Designing a minibinder against a phage protein from Listeriaceae

Target, a Listeriaceae phage protein: MTAIKIETKTSFEEVEIYGKDYKVDFSDAKMEEYEKAQTKLEKWEKEKSSKAKTDFKSDAKIAKDTLEMFFGKEDADLIYNESGKSSIVCTHISMQLFKVFKDKLEDFNDKKLEEYLGVEEYTEQKIDSE

Starting binder: MSRRERARRILRELLLEFLRQRKKEILENSSADEIVNSFVSDVRERYAESSSSDSEDGEIFRVLEPFLSGREARFYLRLLIWDYLRDEL

Here is the predicted structure of the unmutated complex.
């Protein structure tokens, strides 16, 4: 029996943070973790805006926990240290990671829309430079 | 512009219009899921009449409706809402 060849693509994007490469994993399990991380960060932002009485130690924990959801504890600690142990800098890094994630979701959404539209214009190939 | 690109642009603009019609403090007191649910209901109500028509609006809505119930689409909408509430949209 000859195997049917299935198109394969990677389930990650590479990002560079402080000169080191990391993978942002888009597996289903990681997608669920990212939703939880975003929810925690959103809640923390709302509490901070309403004059929540957080200290820098609490802010550092949120920032590191968010990075940990993306990369695991060891790499999150490394990034935190490279940032100069700054919760503000690490939060900004995390927001950029969510932007990478949002862009990937847009690509996925484009694929679903192509299926629903049934239009050949998405499958029409016009490779001008190649 | 492809219909895919048009539908995506329309979805984003529809969400922004929906959010602008509401007071920001009310949105901030709602969960992201509640806001998404309200937005999806608003889209369905606005285009219900068009859903069976041959018009461009009807065609776009038929593409958007099943898309709006997907987990990935809902997470995408939550991320857009989050950016809007942070003034970064």
């Amino acid at each position: 029996m000859t195997a049917i060849k299935i198109e394969t693509k990677t389930s990650f994007e590479e990002v560079e943070i402080y000169g080191k490469d990391y993978k942002v994993d888009f597996s289903d399990a990681k997608m669920e973790e990212y939703e939880k991380a975003q929810t925690k960060l959103e809640k923390w932002e709302k509490e901070k805006s309403s004059k929540a009485k957080t200290d820098f130690k609490s802010d550092a924990k949120i920032a590191k926990d968010t990075l940990e959801m993306f990369f695991g504890k060891e790499d999150a600690d490394l990034i935190y240290n490279e940032s100069g142990k700054s919760s503000i800098v690490c939060t900004h890094i995390s927001m950029q990671l969510f932007k990478v994630f949002k862009d990937k979701l847009e690509d996925f959404n484009d694929k679903k829309l192509e299926e629903y539209l049934g239009v050949e214009e998405y499958t029409e190939q016009k490779i001008d430079s190649e | 512009m492809s219909r895919r690109e048009r539908a995506r642009r329309i979805l984003r603009e529809l969400l922004l219009e929906f959010l602008r019609q509401r007071k920001k403090e009310i949105l901030e007191n709602s969960s992201a899921d509640e806001i998404v649910n309200s937005f999806v209901s608003d889209v369905r109500e606005r285009y219900a009449e068009s859903s069976s028509s041959d018009s461009e609006d009807g065609e776009i809505f038929r593409v958007l409706e099943p898309f709006l119930s997907g987990r990935e689409a809902r997470f995408y909408l939550r991320l857009l809402i989050w950016d809007y509430l942070r003034d970064e949209l």

All structures and binding effects described here were computed, and however plausible, they have not been measured.

1. The first variant was A73G, in binder helix 5, where alanine only grazed target N109. It ranked worse than the starting design, which remained the current lead. The model could not place the variant on the target with confidence. Glycine favors helices less than alanine does, so it may have loosened this part of the binder.

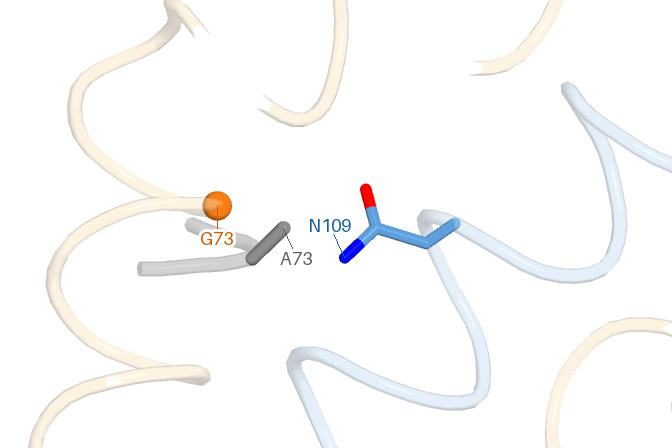
A73G near target N109, with the old side chain in gray, the new one in orange and target residues in blue. Each close-up shows one of several predicted models, with close polar atoms joined by dashes; the text follows the consensus of the predictions, so the two can differ.

2. R78K changed a helix 5 arginine that hydrogen-bonded to target Q38 and T39. The substitution was predicted to stabilize the complex, and this variant became the current lead. The lysine formed a salt bridge with target E35, while binder P66 lost its packing against target Y116. The shorter side chain probably put its positive charge in a better position to pair with the glutamate.

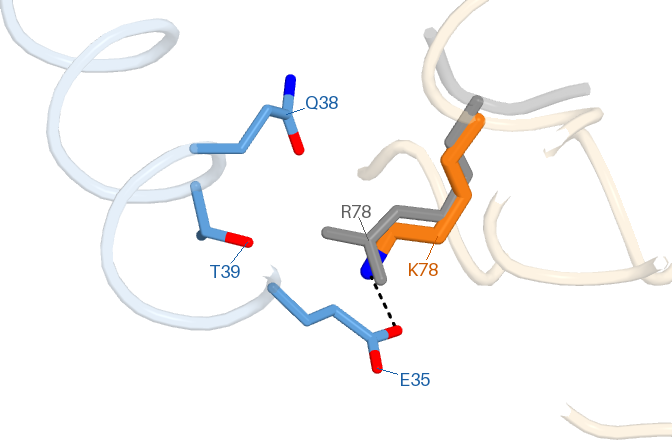
R78K with target E35, Q38 and T39.

3. R8K fell in helix 1, where arginine lay against target E106 and D110 and formed salt bridges with both. The modelled interaction got much stronger, so the substitution was carried forward alongside R78K. Lysine kept both salt bridges and the packing on D110, and binder E72 gained a salt bridge with target K112. The local contacts changed too little to explain so large a gain, though a subtle shift in how the binder sat may have helped.

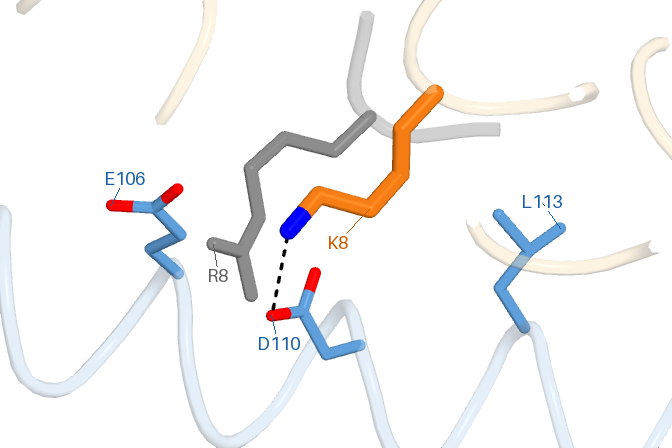
R8K with target E106, D110 and L113.

4. Y76F removed the hydroxyl from a helix 5 tyrosine that rested on target K102, L105 and E106 and hydrogen-bonded to E106. This variant ranked far worse than the current lead and was dropped. No reliable binding arrangement emerged. Because phenylalanine retains the ring, the result suggests that the hydroxyl mattered, perhaps as a polar partner for the glutamate.

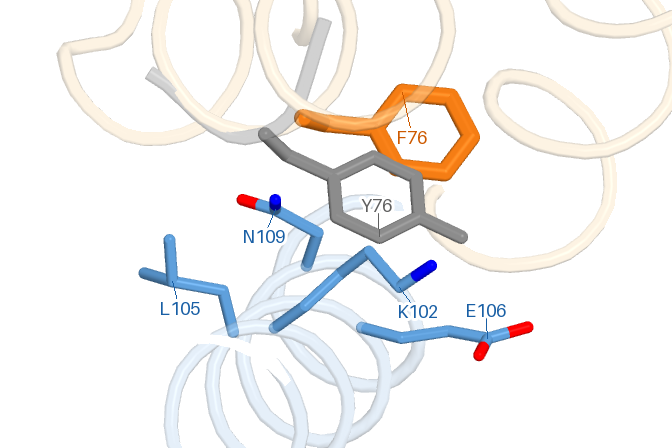
Y76F laid onto the earlier design's pose, with target K102, L105, E106 and N109.

5. L79E/W82Y altered neighboring turns of helix 5. Binder L79 packed against target F101 and K102, while W82 contacted target Q38, L41, E42, E45, M95 and F98 and hydrogen-bonded to E45. Together the substitutions were predicted to destabilize the complex greatly, and neither was kept. The binder's position became uncertain. Glutamate may have been costly to bury beside a phenylalanine, and tyrosine may have covered too little of the surface that tryptophan filled, but the two effects could not be separated.

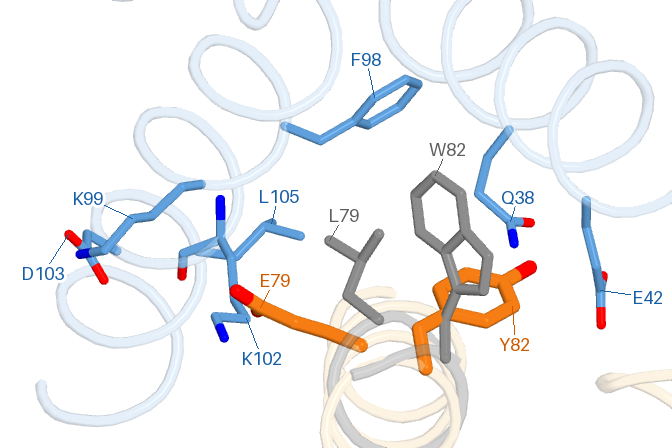
L79E/W82Y superimposed on the earlier design's pose, with target Q38, E42, F98, K102 and L105.

6. D83F replaced a helix 5 aspartate that formed a salt bridge with target K102. The modelled interaction got much weaker, leaving the current lead in place. The variant had no dependable docked structure. Phenylalanine cannot pair with a lysine's charge as a carboxylate does, so losing the salt bridge was a likely cause.

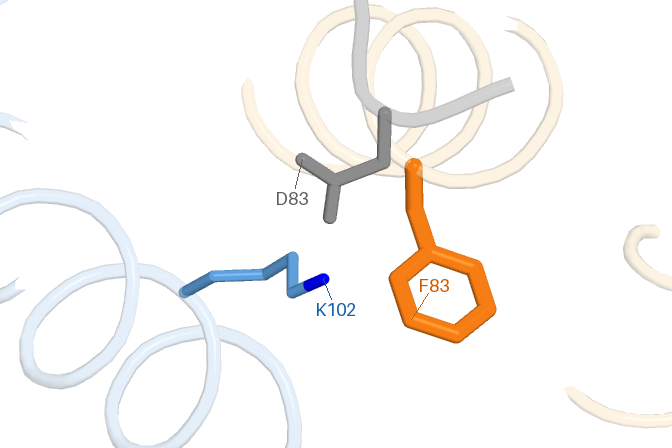
D83F laid onto the earlier design's pose, with target K102.

7. E72R reversed a charge in helix 5. The glutamate packed on target L105 and F108, made a backbone hydrogen bond with N109 and a salt bridge with K112, and also lay near the like-charged target D28. The variant ranked far worse and was set aside. Its placement on the target was unresolved. Arginine might have suited D28, but any such benefit was apparently outweighed, perhaps by replacing attraction to K112 with repulsion.

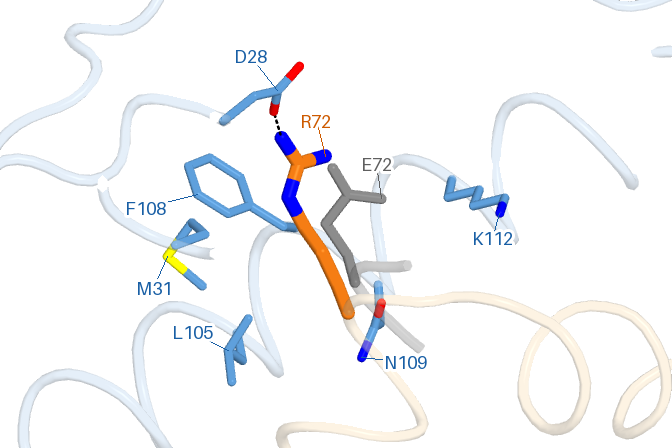
E72R with target D28, L105, F108, N109 and K112.

8. S31M lay in the binder loop between helices 2 and 3, where serine made only marginal contact with target K46. A large destabilization of the complex was predicted, and serine was retained. The model found no convincing fit. So faint a contact does not explain the loss, although a small polar residue just before a helix often helps to cap it, which methionine does poorly.

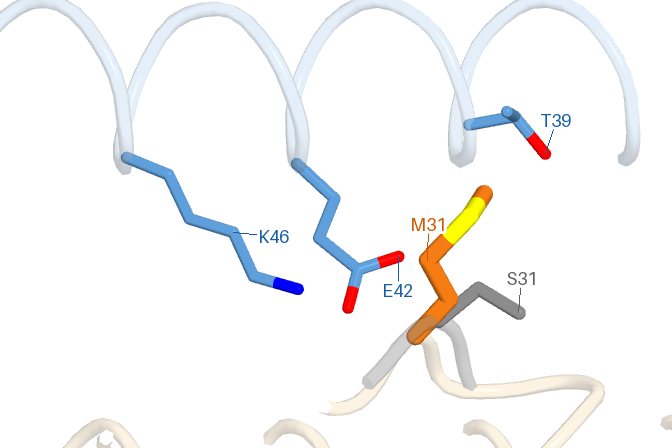
S31M superimposed on the earlier design's pose, with target T39, E42 and K46.

9. R71N changed a helix 5 arginine that leaned on target E32 and formed a salt bridge with target E35. Against the current lead it ranked far worse, so it went no further. The docking was uncertain. Asparagine is short and neutral, and probably offered neither the reach nor the charge that suited this acidic patch.

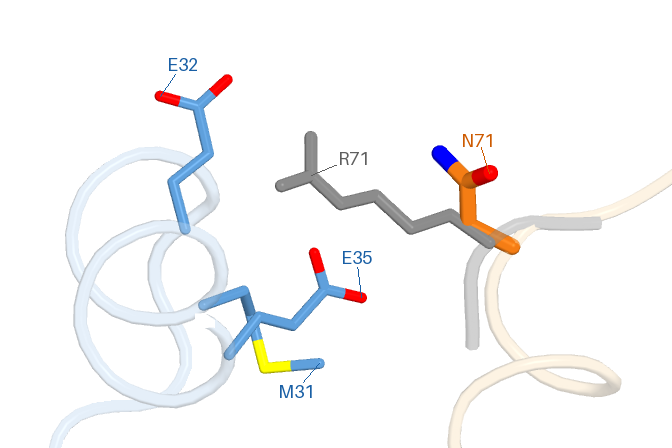
R71N laid onto the earlier design's pose, with target M31, E32 and E35.

10. E28S affected helix 2, where the binder's glutamate was linked to target K46 by a backbone hydrogen bond. The modelled interaction became much weaker, and the current lead stood. No trustworthy arrangement of the complex was obtained. Serine could in principle make the same backbone bond, so the contacts leave this unexplained; its weaker preference for helices is one possibility.

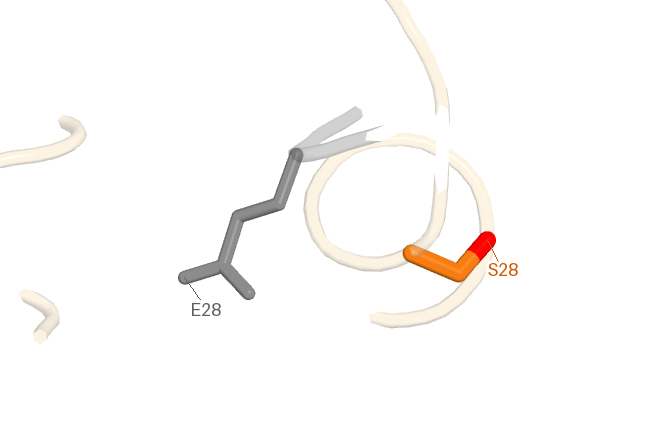
E28S laid onto the earlier design's pose, with no target residue close enough to be drawn.

11. Y76A returned to the binder tyrosine that covered target K102, L105 and E106 and hydrogen-bonded to E106. It was predicted to destabilize the complex severely and was discarded. The variant could not be positioned reliably. Alanine removed the ring as well as the hydroxyl, and since phenylalanine had also fared badly, the site seemed to favor the complete tyrosine side chain.

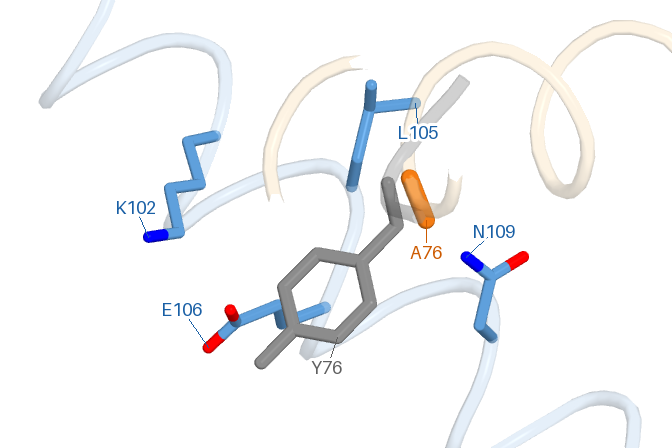
Y76A with target K102, L105, E106 and N109.

12. F67M/L80M combined substitutions in helices 4 and 5. Binder F67 nestled against target N109, L113 and Y116, whereas L80 only brushed target K102. The pair ranked far worse, and neither was adopted. The model did not settle on a clear binding mode. Flexible methionine may have been a poor replacement for the flat ring at position 67, but the change at position 80 could also have been responsible.

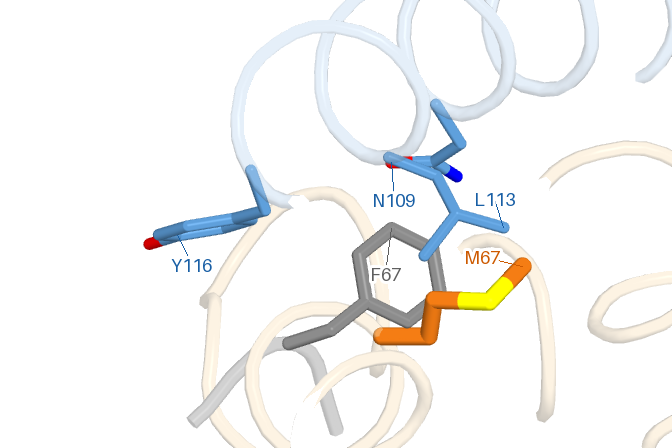
F67M from the F67M/L80M variant, laid onto the earlier design's pose, with target N109, L113 and Y116.

13. L80H changed that helix 5 leucine alone, at its glancing contact with target K102. The modelled interaction weakened sharply, so the current lead was unchanged. The complex again lacked a well-defined arrangement. The leucine's minor contact does not account for this. It may instead have supported the binder's own fold, a role for which the more polar histidine would be less suitable.

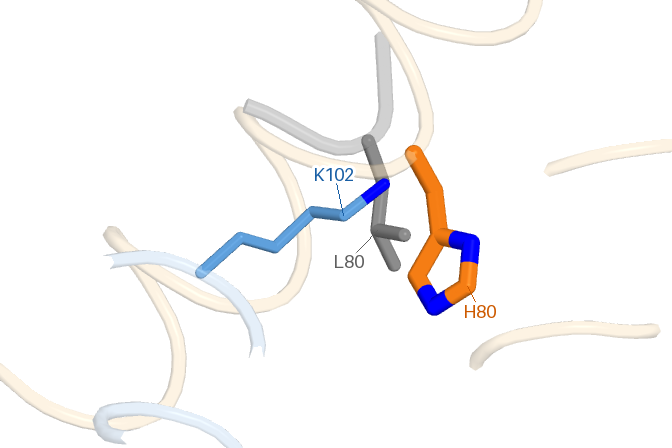
L80H superimposed on the earlier design's pose, with target K102.

14. A73K put a long, charged side chain in place of the helix 5 alanine that just reached target N109. This was predicted to destabilize the complex strongly, and alanine stayed. No credible docked structure resulted. Lysine may have crowded the site or been repelled by target K112. Taken with A73G, the result suggested a preference for a residue that is both small and favorable to a helix.

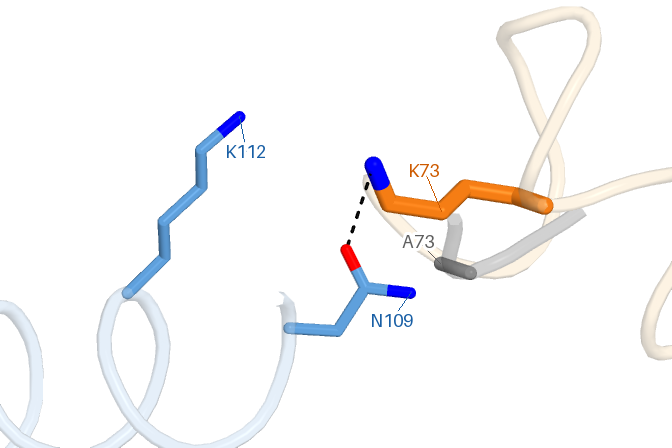
A73K with target N109 and K112.

15. A32S/F75M paired substitutions in helices 3 and 5. Binder A32 scarcely contacted target E42, and F75 packed against target Y34, E35, F101 and L105. The variant ranked better and became the current lead, carrying both substitutions along with R8K and R78K. S32 hydrogen-bonded to target Q38 and E42 and also made a backbone hydrogen bond with E42. M75 lay against target M31, E35 and L105, giving up Y34 and F101. Binder K78 gained packing on target E35 and hydrogen bonds to Q38 and T39. The added polar contacts plausibly helped, and methionine may have let the helix settle differently, but neither substitution was tested alone.

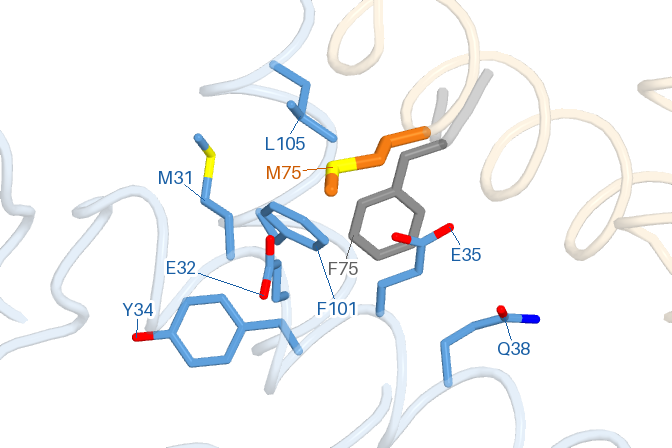
F75M from the A32S/F75M variant, with target M31, Y34, E35, F101 and L105.

16. L27F enlarged a helix 2 residue that made only light contact with target K46. The modelled interaction got weaker, and the substitution was not kept. Phenylalanine engaged K46 no more than leucine had. Binder L79 gained packing on target Q38, but binder E28 lost its backbone hydrogen bond with K46. The bulkier ring may have shifted the end of helix 2 without adding a useful contact of its own.

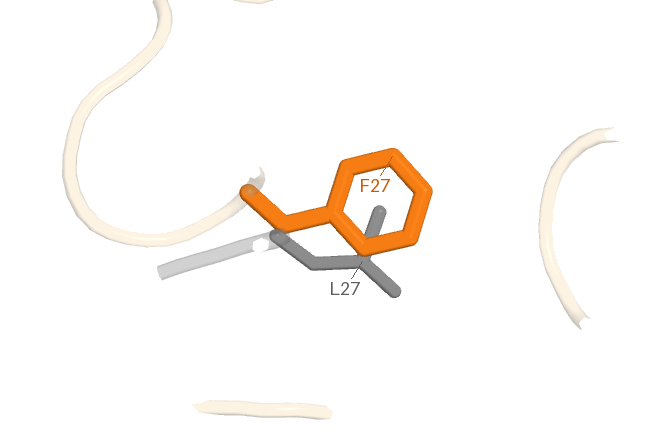
L27F, with no target residue near enough to be drawn.

17. P66L replaced a helix 4 proline that, in the current lead, rested against target Y116. It ranked worse, so proline was retained. Leucine still packed on Y116, and binder E72 was no longer close to the like-charged target D28, but binder S32 and K78 both lost their hydrogen bonds to target Q38. These distant changes suggest that proline helped set the binder's shape or its angle on the target.

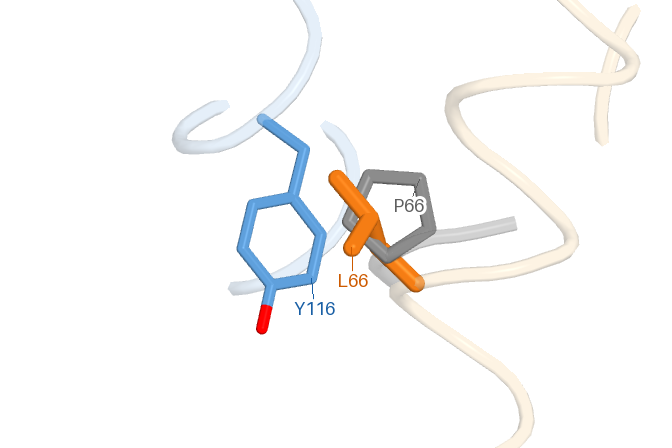
P66L with target Y116.

18. R12F/L80K changed a helix 1 arginine with no consistent target contact and the helix 5 leucine that skimmed target K102. The pair was predicted to destabilize the complex greatly and was dropped. The binder's placement could not be established. Lysine at position 80 may have repelled K102 or disturbed the fold, in line with the poor showing of every variant that replaced L80, but a contribution from R12F could not be excluded.

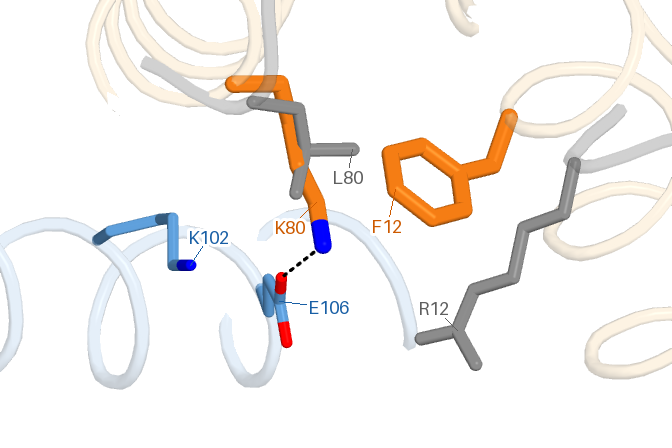
R12F/L80K with target K102 and E106.

The best design overall was variant 15, which carried R8K/A32S/F75M/R78K. It ranked far better than the starting design, and its interface was predicted with confidence.

Final binder: MSRRERAKRILRELLLEFLRQRKKEILENSSSDEIVNSFVSDVRERYAESSSSDSEDGEIFRVLEPFLSGREARMYLKLLIWDYLRDEL

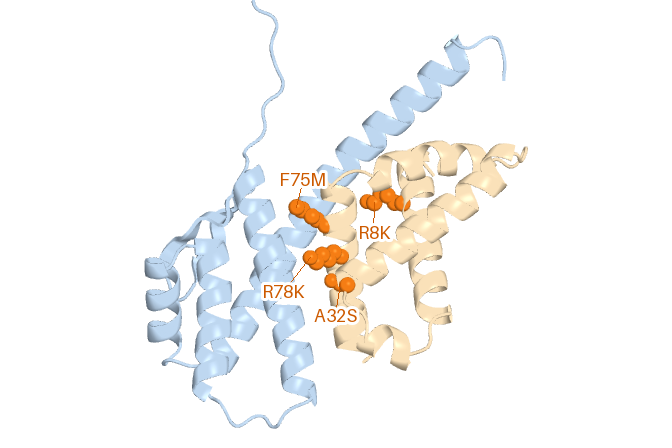
The whole final complex, with the target in pale blue, the binder in pale orange and the side chains that differ from the start as orange spheres.

The predictions favored a binder that laid hydrophobic side chains along the target's helices and matched the surrounding charges. Helix 5 carried much of the interface: binder M75 lay on target M31, E35 and L105, Y76 on K102, L105 and E106, L79 on F101 and K102, and W82 on a broad surface including L41, M95 and F98. Tyrosine was preferred at position 76, although its hydrogen bond to target E106 was absent from the final model. In helix 4, binder V63, P66 and F67 gathered around target Y116. The support for L79, W82, F67 and M75 came from their contacts and from paired substitutions, so their individual requirements remained less certain.

Among charged positions, the predictions favored lysine at binder position 8, facing target E106 and D110, and at 78, facing target E35. They also favored arginine at 71, which paired with target D28 and E32 in the final model, and acidic residues at 72 and 83, opposite target K112 and K102. Serine at binder position 32 supplied hydrogen bonds to target Q38 and E42, though it was only tested together with M75.

The predictions argued against removing or reversing these charges, trimming Y76, or replacing the large hydrophobic residues of helix 5 with L79E/W82Y. They also favored leaving binder L27, E28, S31, A73 and L80 alone: each made only a marginal or backbone contact, yet every variant that changed one ranked worse.